User: What is the target, and where does the binder sit on it?

Reply: The target is a helix-turn-helix transcriptional regulator from Staphylococcaceae, possibly just one domain of it. The binder, a nanobody, sits against a surface made mostly of helices and loops. All structures and binding effects here are computed, so experiments might show something different.

User: Here is the target sequence: MSVAIKKMAFKFSIVKKGWNVKQLAEQVPMDYVYLNKIINGKANPSDLMAIKIANALNVDVSEIFEMKEKV

And here is the starting nanobody: EVQLVESGGGLVQPGGSLTLSCAASGSSFIISVMAWYRQAPGKKRELVAGIGRNGRAYYMDSVKGRFTISRDNAKNSVYLQMNSLRAEDTAVYYCAAAGEGDPNSDGDLEYWGQGTLVTVSS

Numbering is sequential along each chain, with no antibody scheme. Each trial mutates the reference, meaning the best design so far.

The first trial combines V33L and R56K. In CDR1, Val33 rests against target Ile51 and Lys52. In CDR2, Arg56 hydrogen-bonds to target Asn58, lies along Asn58 and Val59, and forms a salt bridge with Asp60. Is binding lower or higher afterward?

Reply: Lower, by prediction, and the variant has no reliable pose. Leucine may crowd the target helix, or lysine may miss arginine's hydrogen bonds, but this pair cannot separate the two.

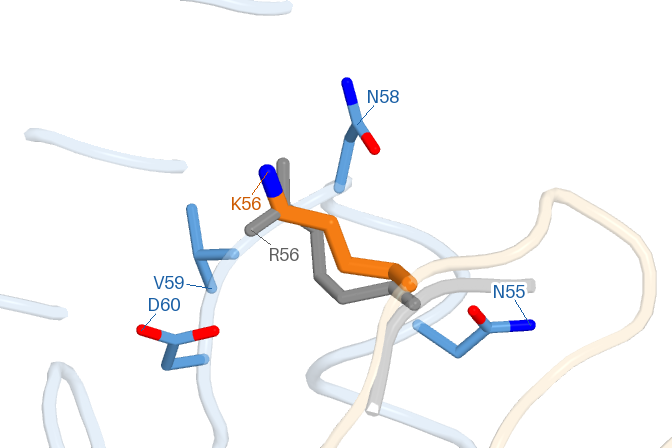
R56K beside target Asn58, Val59 and Asp60, with the old side chain gray, the new one orange and target residues blue. Only one of the repeated predictions is pictured each time, with dashes for its possible hydrogen bonds; the description keeps to bonds found in a majority of the models.

User: Next, V33L comes with Y58R. Tyr58, in CDR2, lies against target Val61 and Met67. Is this variant a stronger binder than the reference, or a weaker one?

Reply: A weaker one in the model, with uncertain placement. Arginine would bring charge to a nonpolar patch, though V33L could also be responsible.

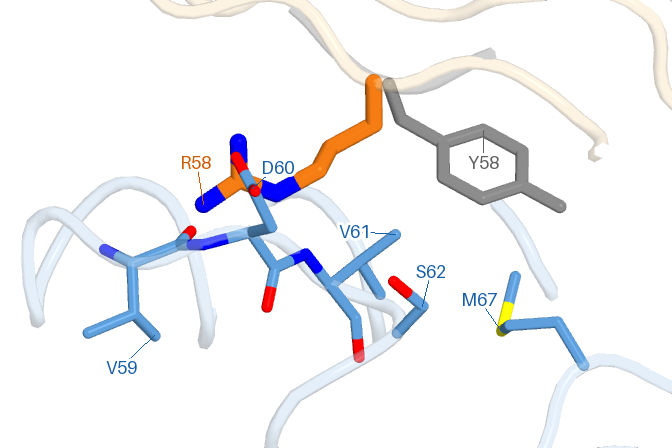
Y58R laid onto the earlier pose, near target Val61 and Met67.

User: Asn104, in CDR3, only grazes target Asp31. How would binding shift with N104D?

Reply: It is predicted to weaken. The new contacts are unclear, but repulsion between neighboring aspartates is a plausible cause.

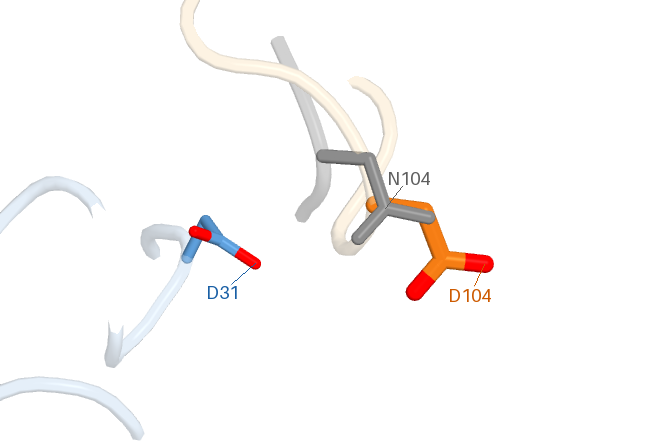
N104D beside target Asp31.

User: Y58L replaces the ring that meets target Val61 and Met67. Is binding lower or higher?

Reply: Predicted binding is lower, with no dependable pose. Leucine is nonpolar too, so the patch may need the reach or flat face of tyrosine.

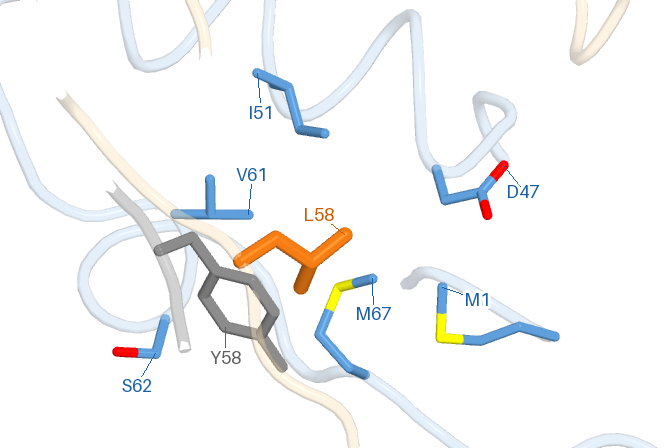
Y58L with target Ile51, Val61 and Met67.

User: Asn54, in CDR2, hydrogen-bonds to the backbone and side chain of target Asn55. Does N54D make a stronger or weaker binder?

Reply: A weaker one, computationally, and its position is unresolved. Aspartate has a similar shape but adds charge and lacks the amide hydrogen-bond donor, which probably matters here.

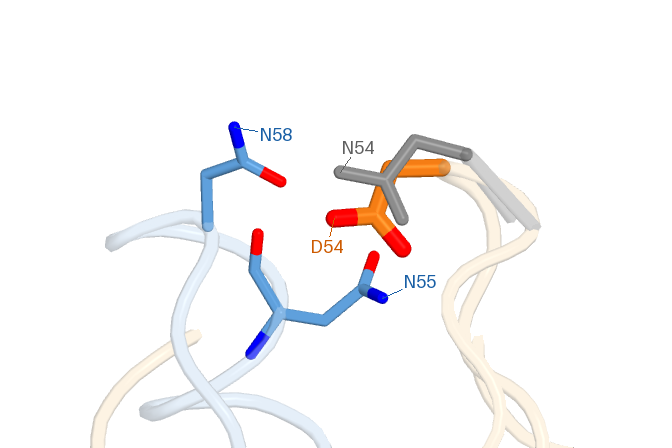
N54D laid onto the earlier pose, near target Asn55 and Asn58.

User: Glu110, in CDR3, hydrogen-bonds to target Ser46 and touches Leu48. How would E110V shift binding?

Reply: No real shift is expected, so the reference stays. Val110 loses the hydrogen bond but still touches Leu48, while framework Leu47 gains contact with target Met1. The bond appears dispensable, or the packing compensates.

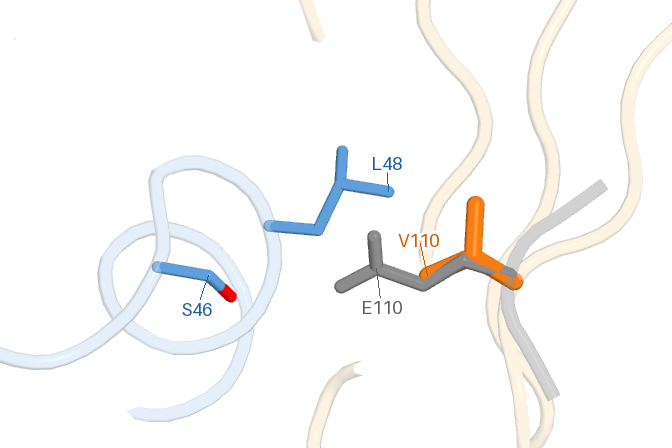
E110V beside target Ser46 and Leu48.

User: Is binding lower or higher after V33L alone, at the contact with target Ile51 and Lys52?

Reply: Lower, the model suggests, with no settled pose. The space against this helix probably fits compact valine better than leucine. This mutation alone could explain the first two trials, leaving the effects of R56K and Y58R unknown.

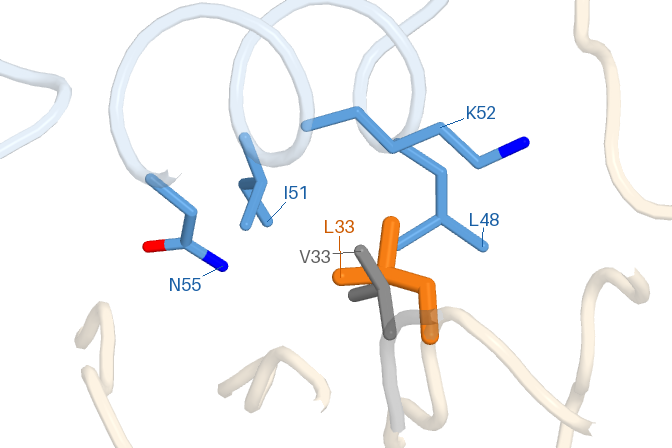
V33L among target Leu48, Ile51, Lys52 and Asn55.

User: V33Y changes that same valine, together with G52K in CDR2, where Gly52 brushes target Asn55. Stronger or weaker?

Reply: Weaker in the prediction, and the contacts cannot be trusted. Both mutations add bulk near the same helix, so either could crowd it. The starting design remains the reference.

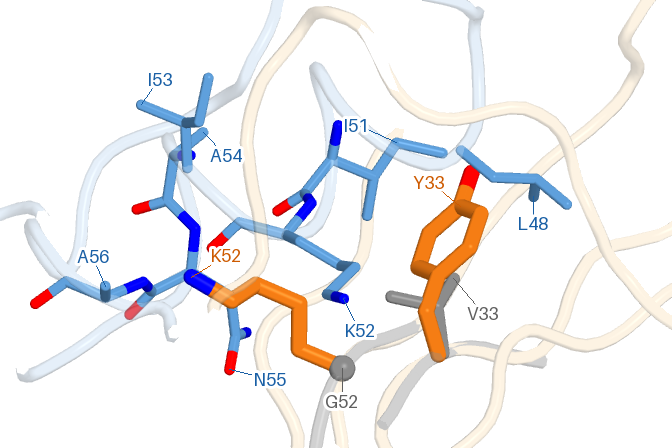
V33Y and G52K laid onto the earlier pose, near target Ile51, Lys52 and Asn55.

User: Ser32 in CDR1 touches target Lys52, and Asp106 in CDR3 touches target Tyr34. How would binding shift with S32A and D106E?

Reply: It is predicted to strengthen, and both mutations enter the reference. Ala32 keeps the Lys52 contact. Glu106 still meets Tyr34 and adds a salt bridge to target Lys37, plausibly through its longer reach, although this trial cannot assign the credit.

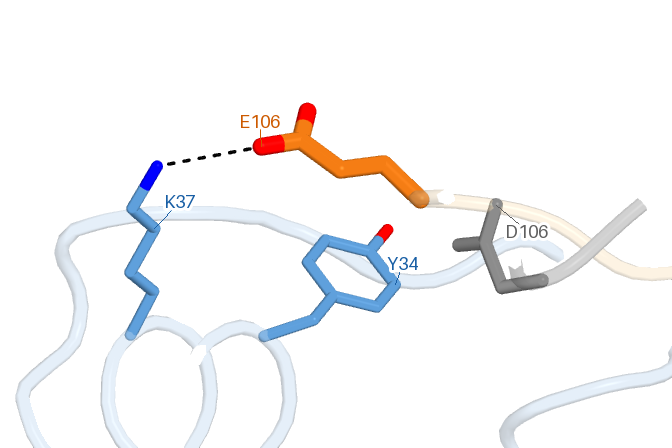
D106E near target Tyr34 and Lys37, with the old binder laid onto the new pose.

User: R56F replaces the arginine that engages target Asn58, Val59 and Asp60. With it comes G107E, at a CDR3 glycine that skims target Tyr34 and Met49. Lower or higher binding?

Reply: Lower, as modelled. Phe56 still rests on Asn58 and Val59 but loses the hydrogen bonds and salt bridge, and binder Asn54 loses a hydrogen bond to target Asn55. Glu107 finds no lasting partner. The missing polar contacts are a likely cause, though G107E may contribute.

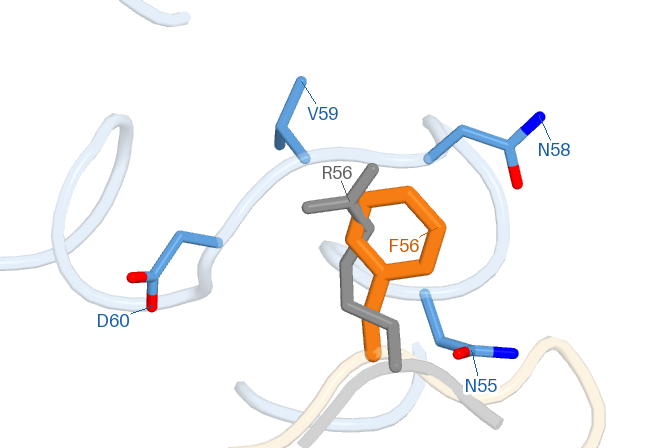
R56F beside target Asn55, Asn58, Val59 and Asp60.

User: Does R56S, at that same arginine, give a stronger or weaker binder?

Reply: A far weaker one by prediction, with no credible pose. Serine is short and neutral, so it probably gives up both the packing and the pairing with target Asp60.

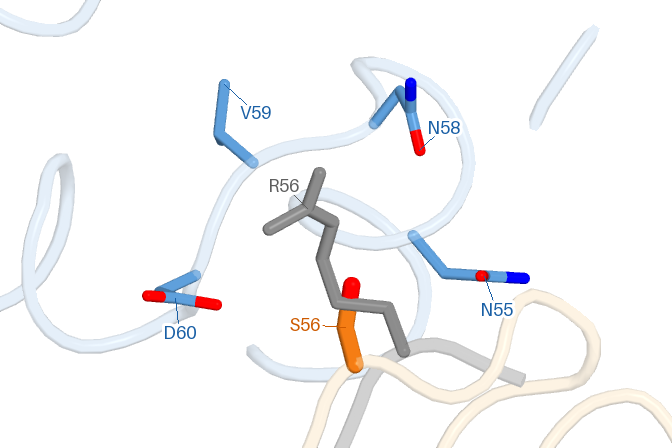
R56S beside target Asn58, Val59 and Asp60.

User: Glu100, in CDR3, leans on target Pro29. How would E100M shift binding?

Reply: Predicted binding hardly moves, and the mutation is not kept. Met100 also meets Pro29, and its backbone hydrogen-bonds to target Lys52. The charge here seems unimportant, perhaps because either side chain offers carbon atoms for packing.

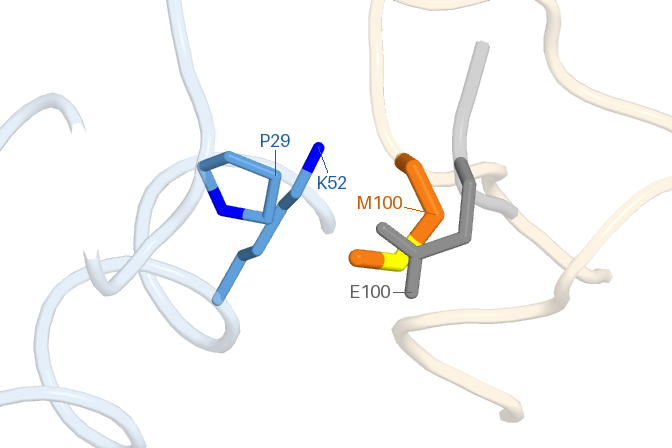
E100M with target Pro29 and Lys52.

User: Now R56L, again facing target Asn58 through Asp60, comes with D108P. In the reference, CDR3 Asp108 lies against target Lys52 and forms a salt bridge with it. Is binding lower or higher?

Reply: Lower, according to the model. Leu56 keeps only the packing on Asn58 and Val59, Pro108 makes no persistent contact, and binder Glu106 loses its bridge to target Lys37. Lost charge pairing is a reasonable explanation, but neither mutation is isolated.

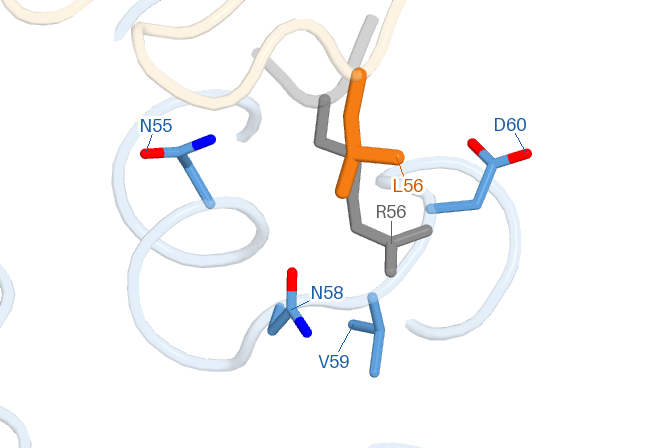
R56L beside target Asn58, Val59 and Asp60.

User: E106D shortens the glutamate that reaches target Tyr34 and Lys37. Stronger than the reference, or weaker?

Reply: Weaker, by prediction. Asp106 loses both contacts and sits near the like charge of target Asp31. Since binder Ala32 is unchanged, this suggests that glutamate's extra length contributes to the earlier gain.

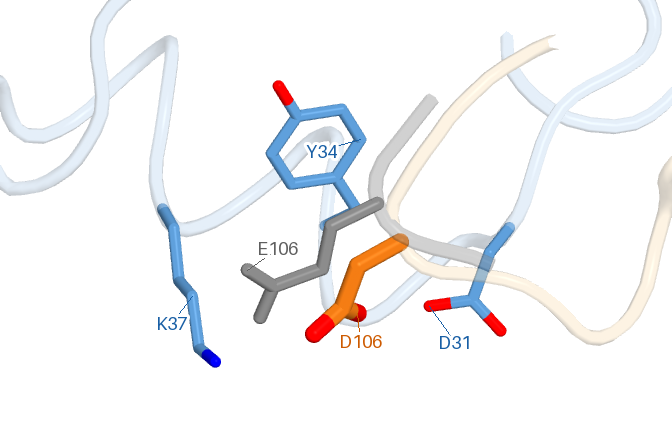
E106D among target Asp31, Tyr34 and Lys37.

User: How would binding shift with G52S and Y58D? Gly52 lightly touches target Asn55, while Tyr58 covers target Val61 and Met67.

Reply: It is expected to weaken greatly, and no clear pose emerges. A short, charged aspartate seems poorly suited to that nonpolar patch, and serine might add crowding. Their shares are unknown.

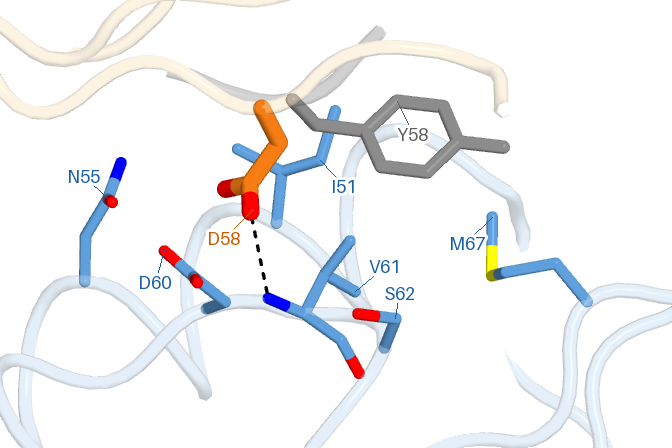
Y58D near target Asp60, Val61 and Met67.

User: Asp102, in CDR3, has no consistent contact with the target. Is binding lower or higher after D102R?

Reply: Far higher in the prediction, making this the reference. Arg102 hydrogen-bonds to the backbone of target Ala25 and lies across Pro29 and Met30. Its neighbors gain contacts too: the Gly101 backbone bonds to target Lys52, Pro103 meets target Met49, and Asn104 meets target Asp31.

In exchange, binder Glu106 loses its packing on target Tyr34 and its bridge to Lys37, and binder Asp108 loses its bridge to target Lys52. The long arginine probably anchors CDR3 in a better overall fit, and removing a negative charge near target Glu26 and Asp31 may help.

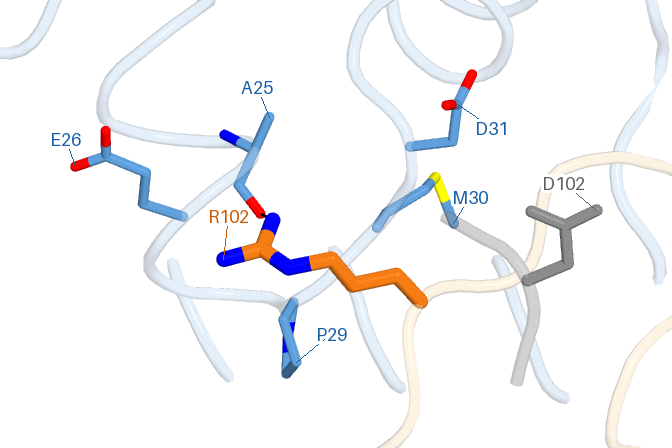
D102R near target Ala25, Pro29 and Met30, with the old binder laid onto the new pose.

User: Ala32 rests on target Lys52. Does A32V make a stronger or weaker binder?

Reply: Neither; it is predicted to bind about equally, so alanine stays. Val32 keeps the contact and binder Val33 gains one with target Leu48. However, framework Tyr37 loses its hydrogen bond to target Asp47, as does Arg102 to target Ala25. The gains and losses may cancel.

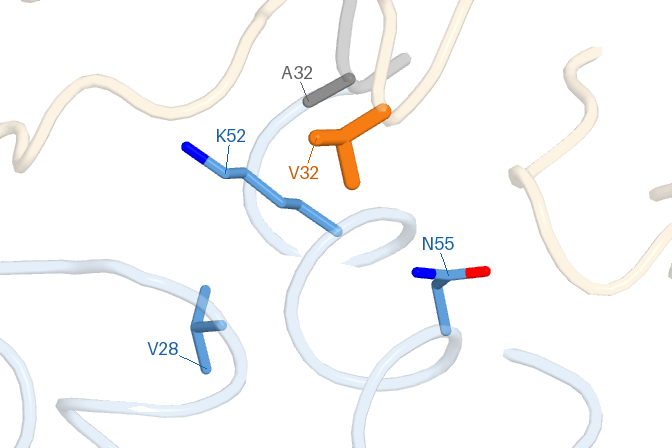
A32V with target Val28, Lys52 and Asn55.

User: In the reference, CDR2 Arg53 hydrogen-bonds to the backbone of target Gln27 and Val28. How would R53S shift binding?

Reply: It is predicted to strengthen, and the mutation is carried forward. Ser53 instead bonds to target Asn55 through both backbone and side chain, and framework Tyr37 gains contact with target Leu48. A small polar residue may let CDR2 settle more snugly against the helix.

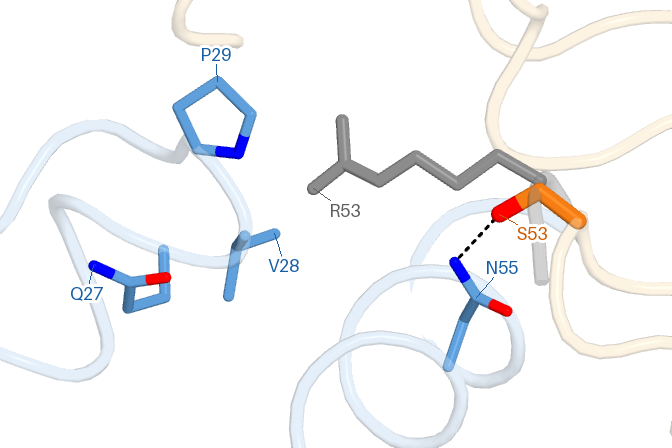
R53S with target Gln27, Val28 and Asn55.

User: Gly52 makes faint contact with target Ile51 and Asn55, and the Gly101 backbone hydrogen-bonds to target Lys52. Is binding lower or higher after G52L with G101P?

Reply: Far lower, as computed, and the variant cannot be placed reliably. Leucine may not fit, or proline may distort CDR3; the pair does not tell us which.

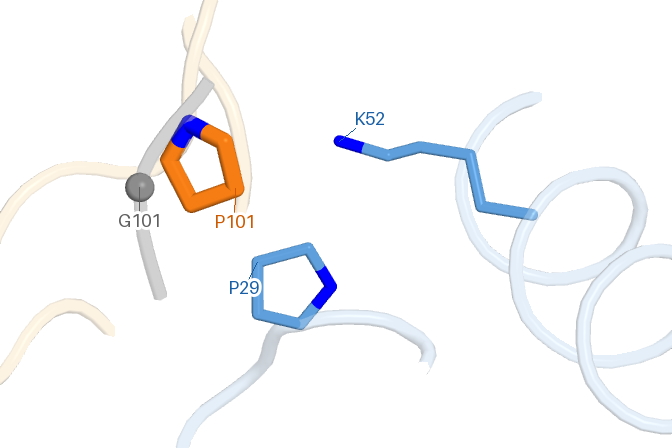
G101P beside target Pro29 and Lys52.

User: Which design is best overall?

Reply: The one carrying S32A, R53S, D102R and D106E. It is predicted to bind far better than the start, with a confidently modelled interface. Its sequence is: EVQLVESGGGLVQPGGSLTLSCAASGSSFIIAVMAWYRQAPGKKRELVAGIGSNGRAYYMDSVKGRFTISRDNAKNSVYLQMNSLRAEDTAVYYCAAAGEGRPNSEGDLEYWGQGTLVTVSS

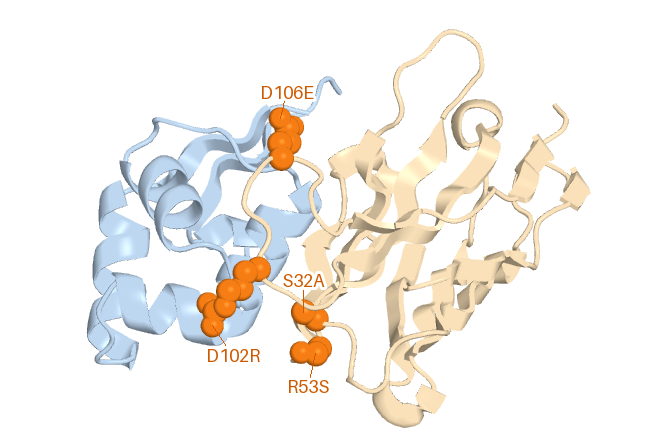
The final complex, with the target pale blue, the binder pale orange and side chains that differ from the start as orange spheres.

User: So what does this target want from a binder?

Reply: The predictions favor compact binder residues against the helix bearing target Ile51, Lys52 and Asn55: Val33 for packing, and Ser53 and Asn54 for hydrogen bonds. They favor long, positive side chains on either side, with Arg56 reaching target Asn58 through Asp60, and Arg102 reaching target Ala25, Pro29 and Met30. Aromatic Tyr58 suits the target's Val61 and Met67 patch. Glutamate is preferred to aspartate at binder position 106, at least before Arg102 arrives, while positions 32, 100 and 110 tolerate the nonpolar replacements tried.

They argue against enlarging binder Val33, replacing Arg56 with a short neutral residue, removing the Tyr58 ring, or placing aspartate at 54, 102 or 104. Keeping Gly52 and Gly101 also looks prudent, though that evidence comes only from paired mutations.